How do you grip a surface that mixes greasy side chains with charges of both signs? Our site, a patch of helices and loops on the archaeal large ribosomal subunit protein eL31, poses that problem. Its tryptophan, proline and isoleucines lie alongside arginine, lysine and glutamate, and covering a charged group costs energy unless something replaces the water around it.

Here is the target: MERVYVIPLRDVKRVPRTIRSPKAIRIVREFMQRHMKSDDIVIDSAVNEKIWERGIQKVPPKIKVKATKEEDGSVLVTLVE

And here is our starting binder, a nanobody: QVKLQESGGGLVQPGGSLRLSCASSVPVYSLEATGWYRQAPGKQRELVAGIMSGGNTYYADSVKGRFTISRDDAKNTVFLQMNSLTTEDTAVYYCNAILYSSRQFYSYWGQGTQVTVSS

Numbering runs sequentially along each chain, with no antibody scheme. Every structure and verdict here is a computer's prediction, and none was measured at the bench.

At the start, the binder's CDR2 faces target N48 and W52, its CDR3 lies across target I19, P22, K23 and R26, and its E32 forms a salt bridge with that arginine. Substitutions are always in the binder, and each design is compared with the template, our best sequence so far.

We begin in CDR2 with N56S+Y58E. N56 hydrogen-bonds to the backbone of target I43 and touches N48, while Y58 rests against target W52. If I had to sum up the prediction in two words, they'd be much worse. No reliable bound structure emerges, so we cannot tell which loss matters more.

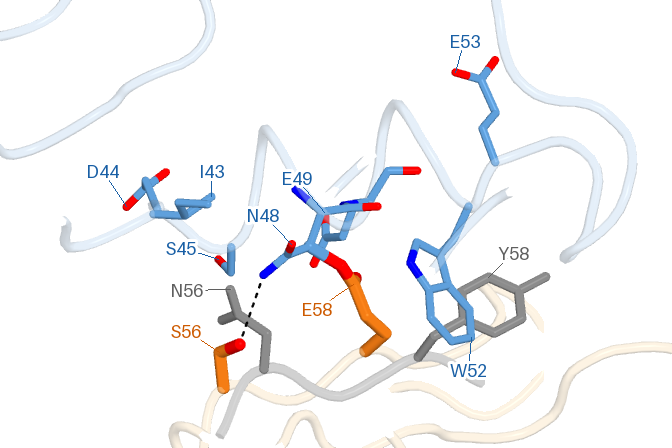
N56S+Y58E near target I43, N48 and W52, with old side chains gray, new ones orange and target residues blue. Each close-up shows one of several predicted models, with close polar atoms joined by dashes; the text follows the consensus of the predictions, so the two can differ.

Now take N56F, which trades that same asparagine and its hydrogen bond for a ring. Carrying N56F, the nanobody is probably a stronger binder than the template. The phenylalanine lies against target N48, E49 and W52, and its broad face plausibly repays the lost bond. Elsewhere, binder Y58 reaches target G55 and binder Y100 gains a hydrogen bond to target E30, while binder L47, T57 and S107 lose contacts. This becomes the template.

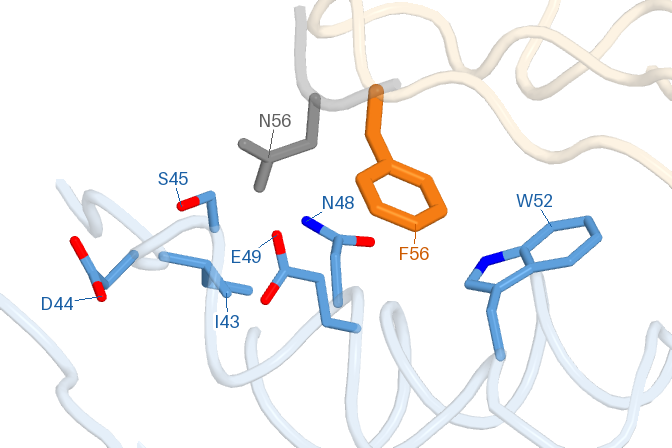
N56F beside target N48, E49 and W52.

Over in CDR3, we have Y100R+F105W. Y100 leans on target R26 and bonds to E30; F105 covers target I19, K23 and R26. Probably, the pair leaves the nanobody binding much less tightly. The tryptophan adds contacts with target V15 and P22, but the arginine loses the E30 bond and puts positive charge beside R26. I suspect repulsion, though neither substitution is tested alone.

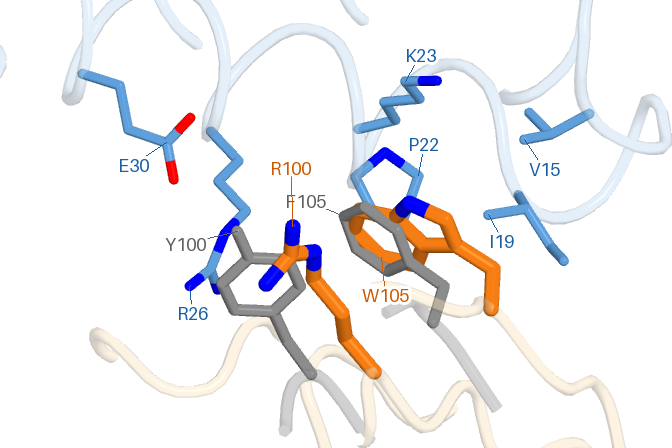
Y100R+F105W among target V15, I19, P22, K23, R26 and E30.

M52I+Y100W changes that tyrosine again, along with a CDR2 methionine touching target P22, I25 and W52. Our calculations indicate that it strongly disfavors complex formation. The isoleucine reaches only target W52, and the new tryptophan keeps R26 but has no bond to E30. Lost reach and the missing hydroxyl may both contribute.

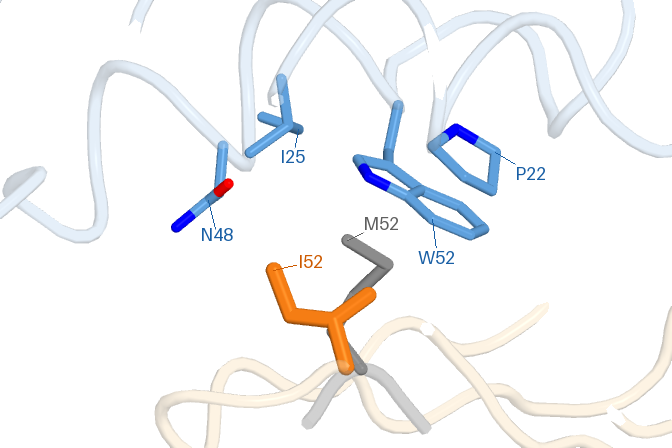
M52I with target P22, I25 and W52.

Next is Y29S+S107E. Y29, in CDR1, has no lasting contact with the target, and S107, in CDR3, only grazes target I19. As for this pair, the nanobody ends up with better predicted binding. The glutamate hydrogen-bonds to target T18 and lies along I19, while the new serine makes no lasting contact either. The longer polar side chain is a tempting explanation, but the credit stays with the pair, and both enter the template.

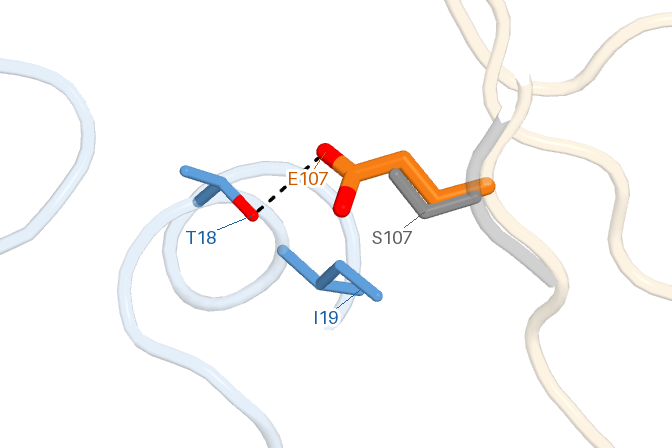
S107E beside target T18 and I19.

Y58D+Y100V replaces two tyrosines, one against target W52 and G55, the other against R26 and E30. In short, the forecast is far worse. The complex cannot be placed with confidence; perhaps these short side chains leave too much uncovered on both sides of the site.

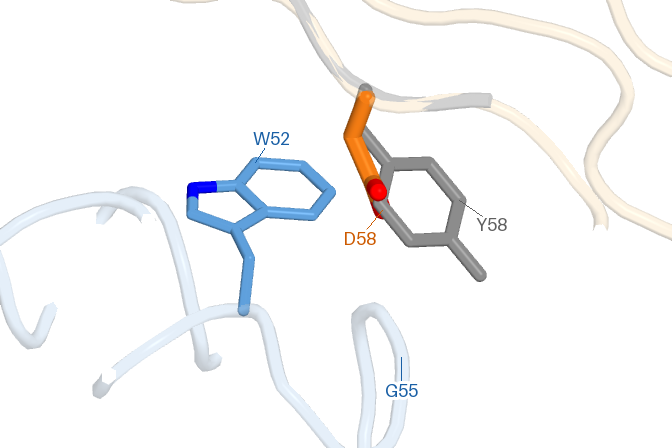
Y58D, laid onto the template's pose, near target W52 and G55.

Consider F105Q+E107L, which replaces the ring over target I19, K23 and R26 and the glutamate bonded to T18. With these, we probably have a much weaker binder than the template. Glutamine keeps I19 and K23 but misses R26, and leucine keeps I19 but cannot bond to T18. Either loss could matter.

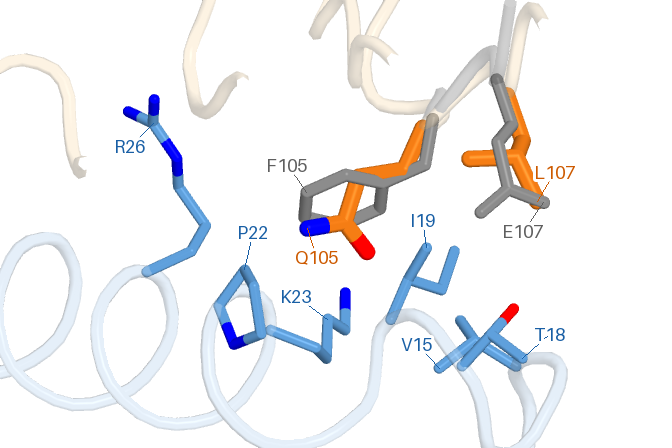
F105Q+E107L near target T18, I19, K23 and R26.

Y100I+F105Y alters both CDR3 rings that touch target R26. It likely leaves the nanobody holding the target far less tightly. There is no trustworthy structure to inspect. Isoleucine gives up both ring and hydroxyl, so I would not convict the milder F105Y on this evidence.

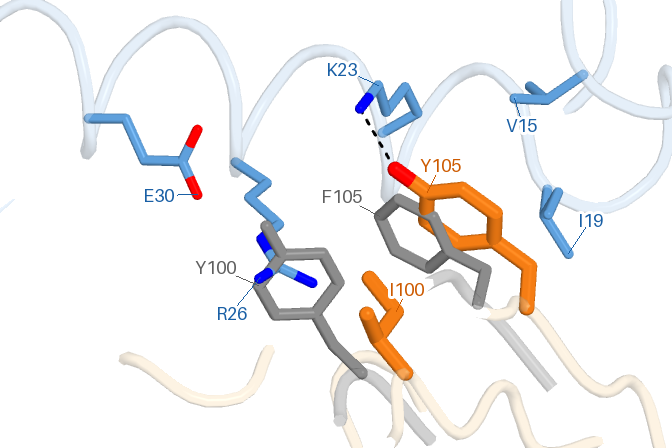
Y100I+F105Y with target I19, K23, R26 and E30.

In A33V+Y58E, we change a CDR1 alanine touching target P22 and the tyrosine on target W52 and G55. The calculations indicate that this heavily disfavors the complex. Again, no dependable binding geometry appears. A carboxylate may be a poor neighbor for the target's indole, though the valine could share the blame.

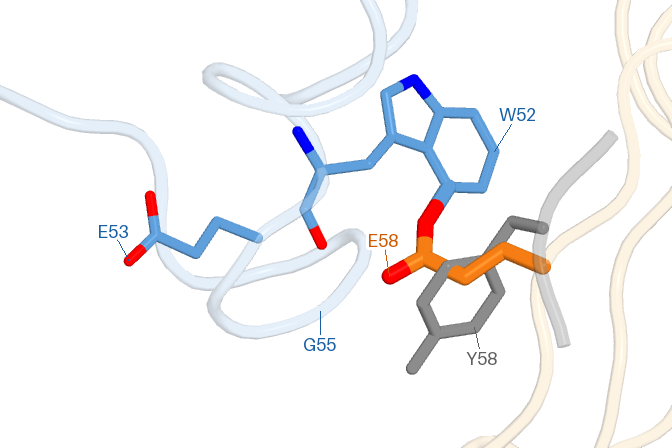
Y58E near target W52, E53 and G55.

A33M+T57R changes the same alanine by target P22, plus a CDR2 threonine that now has no stable target contact. Here the nanobody ends up binding better, by prediction. Methionine reaches target W52 and I56, while the arginine finds no steady partner. A flexible, greasy chain plausibly fills space beside the indole, although we cannot separate the two effects. Both join the template.

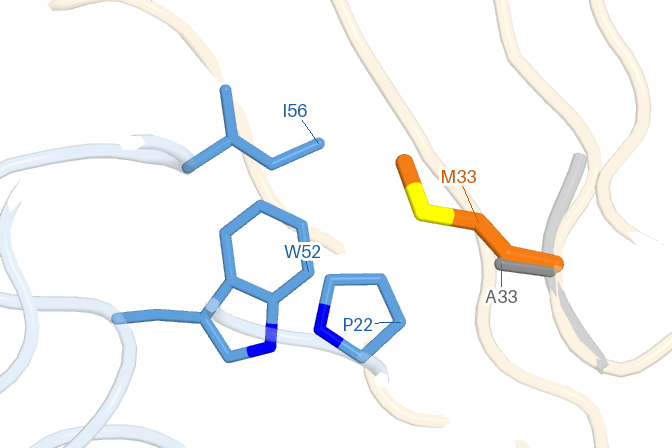
A33M with target P22, W52 and I56.

F56K puts a lysine in place of the ring against target N48, E49 and W52. My summary of the prediction would be much worse. You might expect a salt bridge to E49, but the lysine touches only target S45 and N48, and binder Y58 loses target G55. This single substitution suggests that covering the surface matters more here than offering an opposite charge.

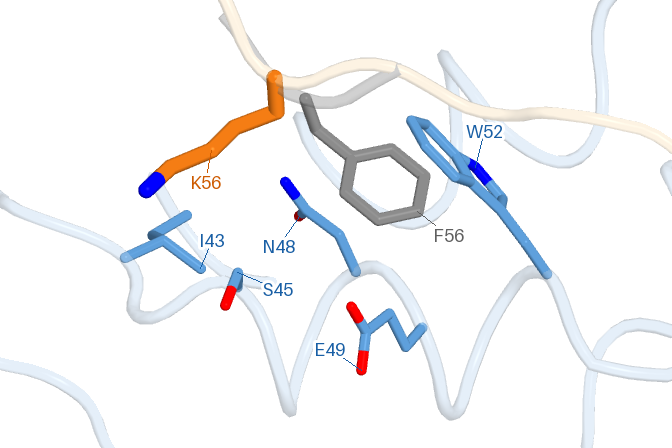
F56K among target S45, N48, E49 and W52.

M52K+Y100V replaces the methionine on target P22, I25 and W52 and the tyrosine on R26 and E30. Carrying both, the nanobody is expected to be far weaker than the template. No convincing complex forms in the model. Burying a charge among nonpolar residues could be costly, and so could losing the tyrosine.

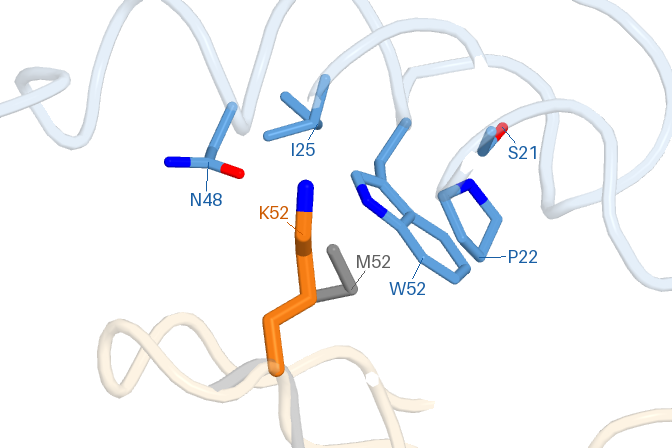
M52K, laid onto the template's pose, near target P22, I25 and W52.

I98F changes a CDR3 isoleucine nestled against target I19 and P22. Probably, it leaves the nanobody binding less tightly. The ring retains only I19; binder F105 loses target R26, and binder E107 loses its bond to T18. A new salt bridge from binder R103 to target E30 does not make up the difference. The ring seems to unsettle its neighbors.

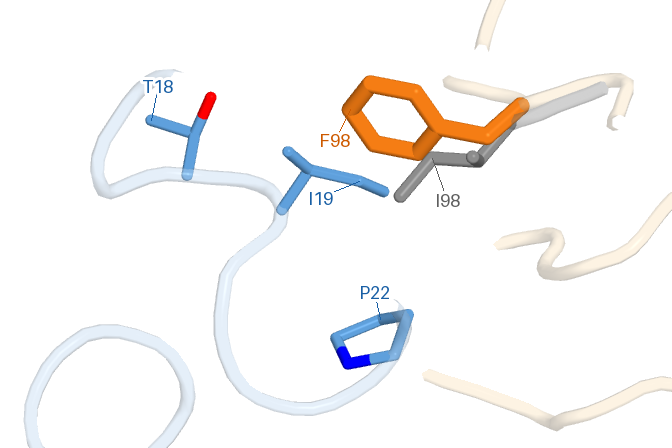
I98F beside target T18, I19 and P22.

F56V+Y58E replaces both CDR2 rings flanking target W52. Our calculations put it strongly against complex formation. Valine touches target S45 and N48 but misses E49 and W52, and glutamate keeps W52 but loses G55. Binder M33 and F105 pick up target P22, apparently too little to offset the missing aromatic surface.

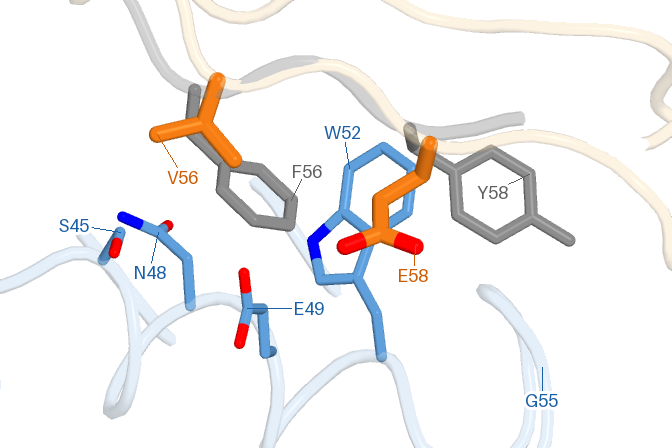
F56V+Y58E with target S45, N48, E49, W52 and G55.

Y100S, on its own, shrinks the tyrosine that meets target R26 and E30. As for this design, it ends up with far worse modelled binding. Serine hydrogen-bonds to R26, but the ring contact and the E30 bond are gone. A hydroxyl alone seems insufficient: tyrosine can lay a ring along the arginine while carrying its hydroxyl out to the glutamate.

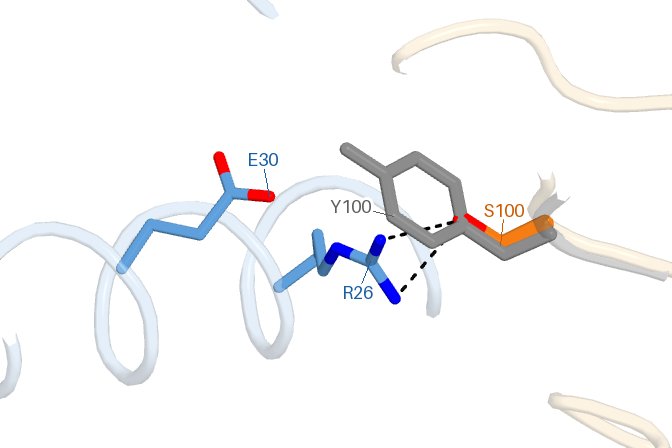
Y100S with target R26 and E30.

Y58N+Y100K swaps the tyrosine by target W52 and G55 for an amide, and the one by R26 and E30 for an amine. In a phrase, the prediction is much worse. The model settles on no credible arrangement. Lysine might have paired with E30, but it would also bring positive charge toward R26, and two rings are lost.

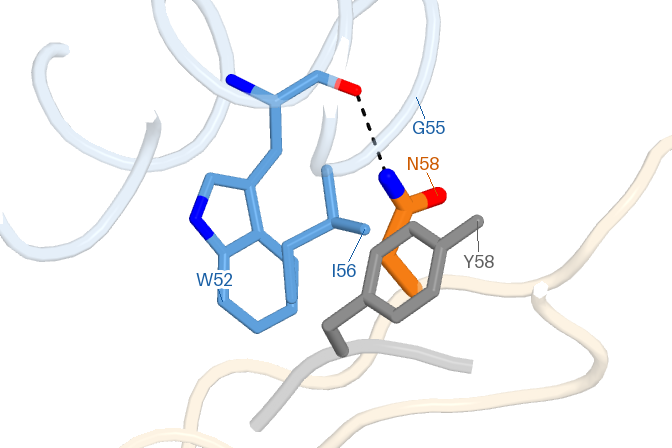
Y58N near target W52, G55 and I56.

Y58G+F105L strips the side chain from target W52 and G55, and puts leucine in place of the ring over target I19, K23 and R26. So equipped, the nanobody is probably a much weaker binder than the template. Glycine scarcely brushes W52, and leucine, like glutamine earlier, misses R26. Binder M33 gains target P22, but the lost coverage seems to dominate.

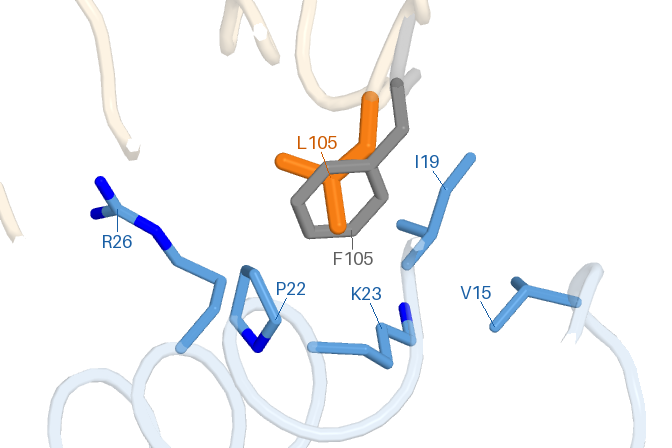
F105L among target I19, K23 and R26.

M33W+I98Q changes the methionine against target W52 and I56 and the isoleucine against I19 and P22. It most likely leaves binding far less tight. Tryptophan keeps both contacts and adds P22, while glutamine holds only I19. Binder L47 loses target W52, binder Y100 its E30 bond, and binder F105 target K23. Crowding, or an amide in a greasy spot, could explain the disruption.

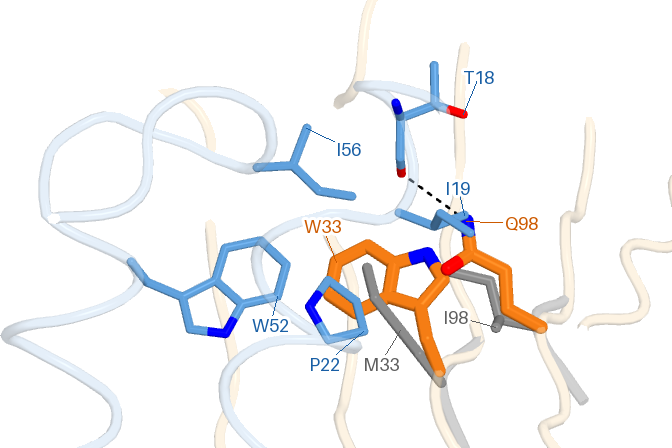
M33W+I98Q with target I19, P22, W52 and I56.

M33Y+F56Y places tyrosines at that same methionine and at the ring against target N48, E49 and W52. Our calculations indicate that it is roughly neutral toward complex formation. Binder Y33 keeps the methionine's contacts and adds target P22, binder Y56 matches the phenylalanine's contacts, and binder L47 loses target W52. The tyrosines appear tolerated together, and the template stands.

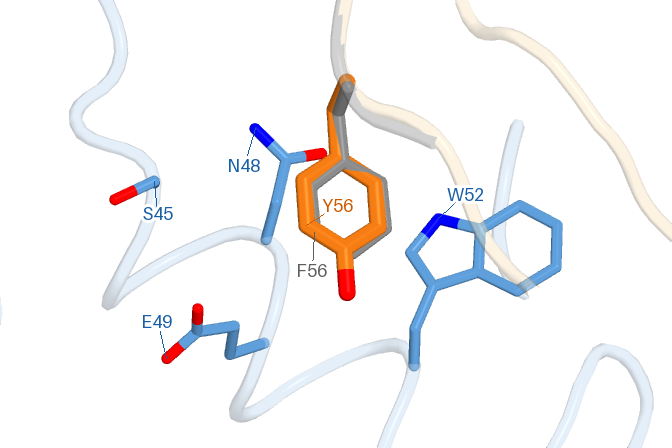
F56Y beside target N48, E49 and W52.

Our best design therefore carries Y29S+A33M+N56F+T57R+S107E. It has a confidently modelled interface and is predicted to bind far better than the start.

Its sequence is: QVKLQESGGGLVQPGGSLRLSCASSVPVSSLEMTGWYRQAPGKQRELVAGIMSGGFRYYADSVKGRFTISRDDAKNTVFLQMNSLTTEDTAVYYCNAILYSSRQFYEYWGQGTQVTVSS

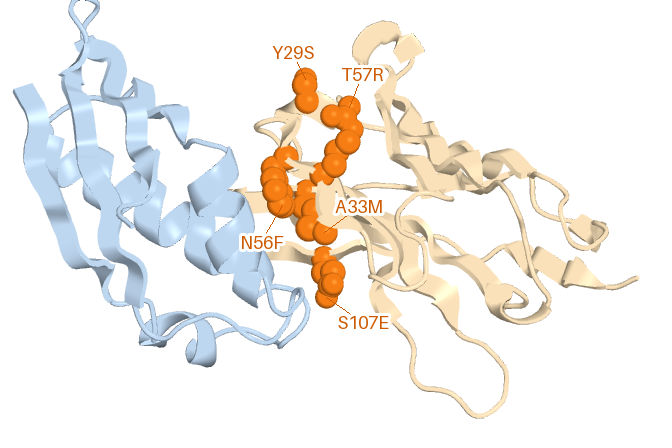
The whole final complex, with the target pale blue, the binder pale orange and the side chains that differ from the start as orange spheres.

So what does this target want? The predictions favor surrounding target W52 with nonpolar surface: an aromatic ring at binder position 56, tyrosine at 58, and long methionines at 33 and 52, supported by framework L47. Around target R26, they favor tyrosine at binder 100, which also bonds to E30, and phenylalanine at 105, with the salt bridge from binder E32 present though untested. Toward target T18 and I19, they favor a compact isoleucine at binder 98 and glutamate at 107, with framework Y37 also touching T18.

The evidence is firmest at binder 56, 98 and 100, where substitutions stand alone; the rest comes from pairs. The predictions argue against trading the interface rings for small or charged side chains, bringing positive charge near target R26, and putting a bulky ring at binder 98.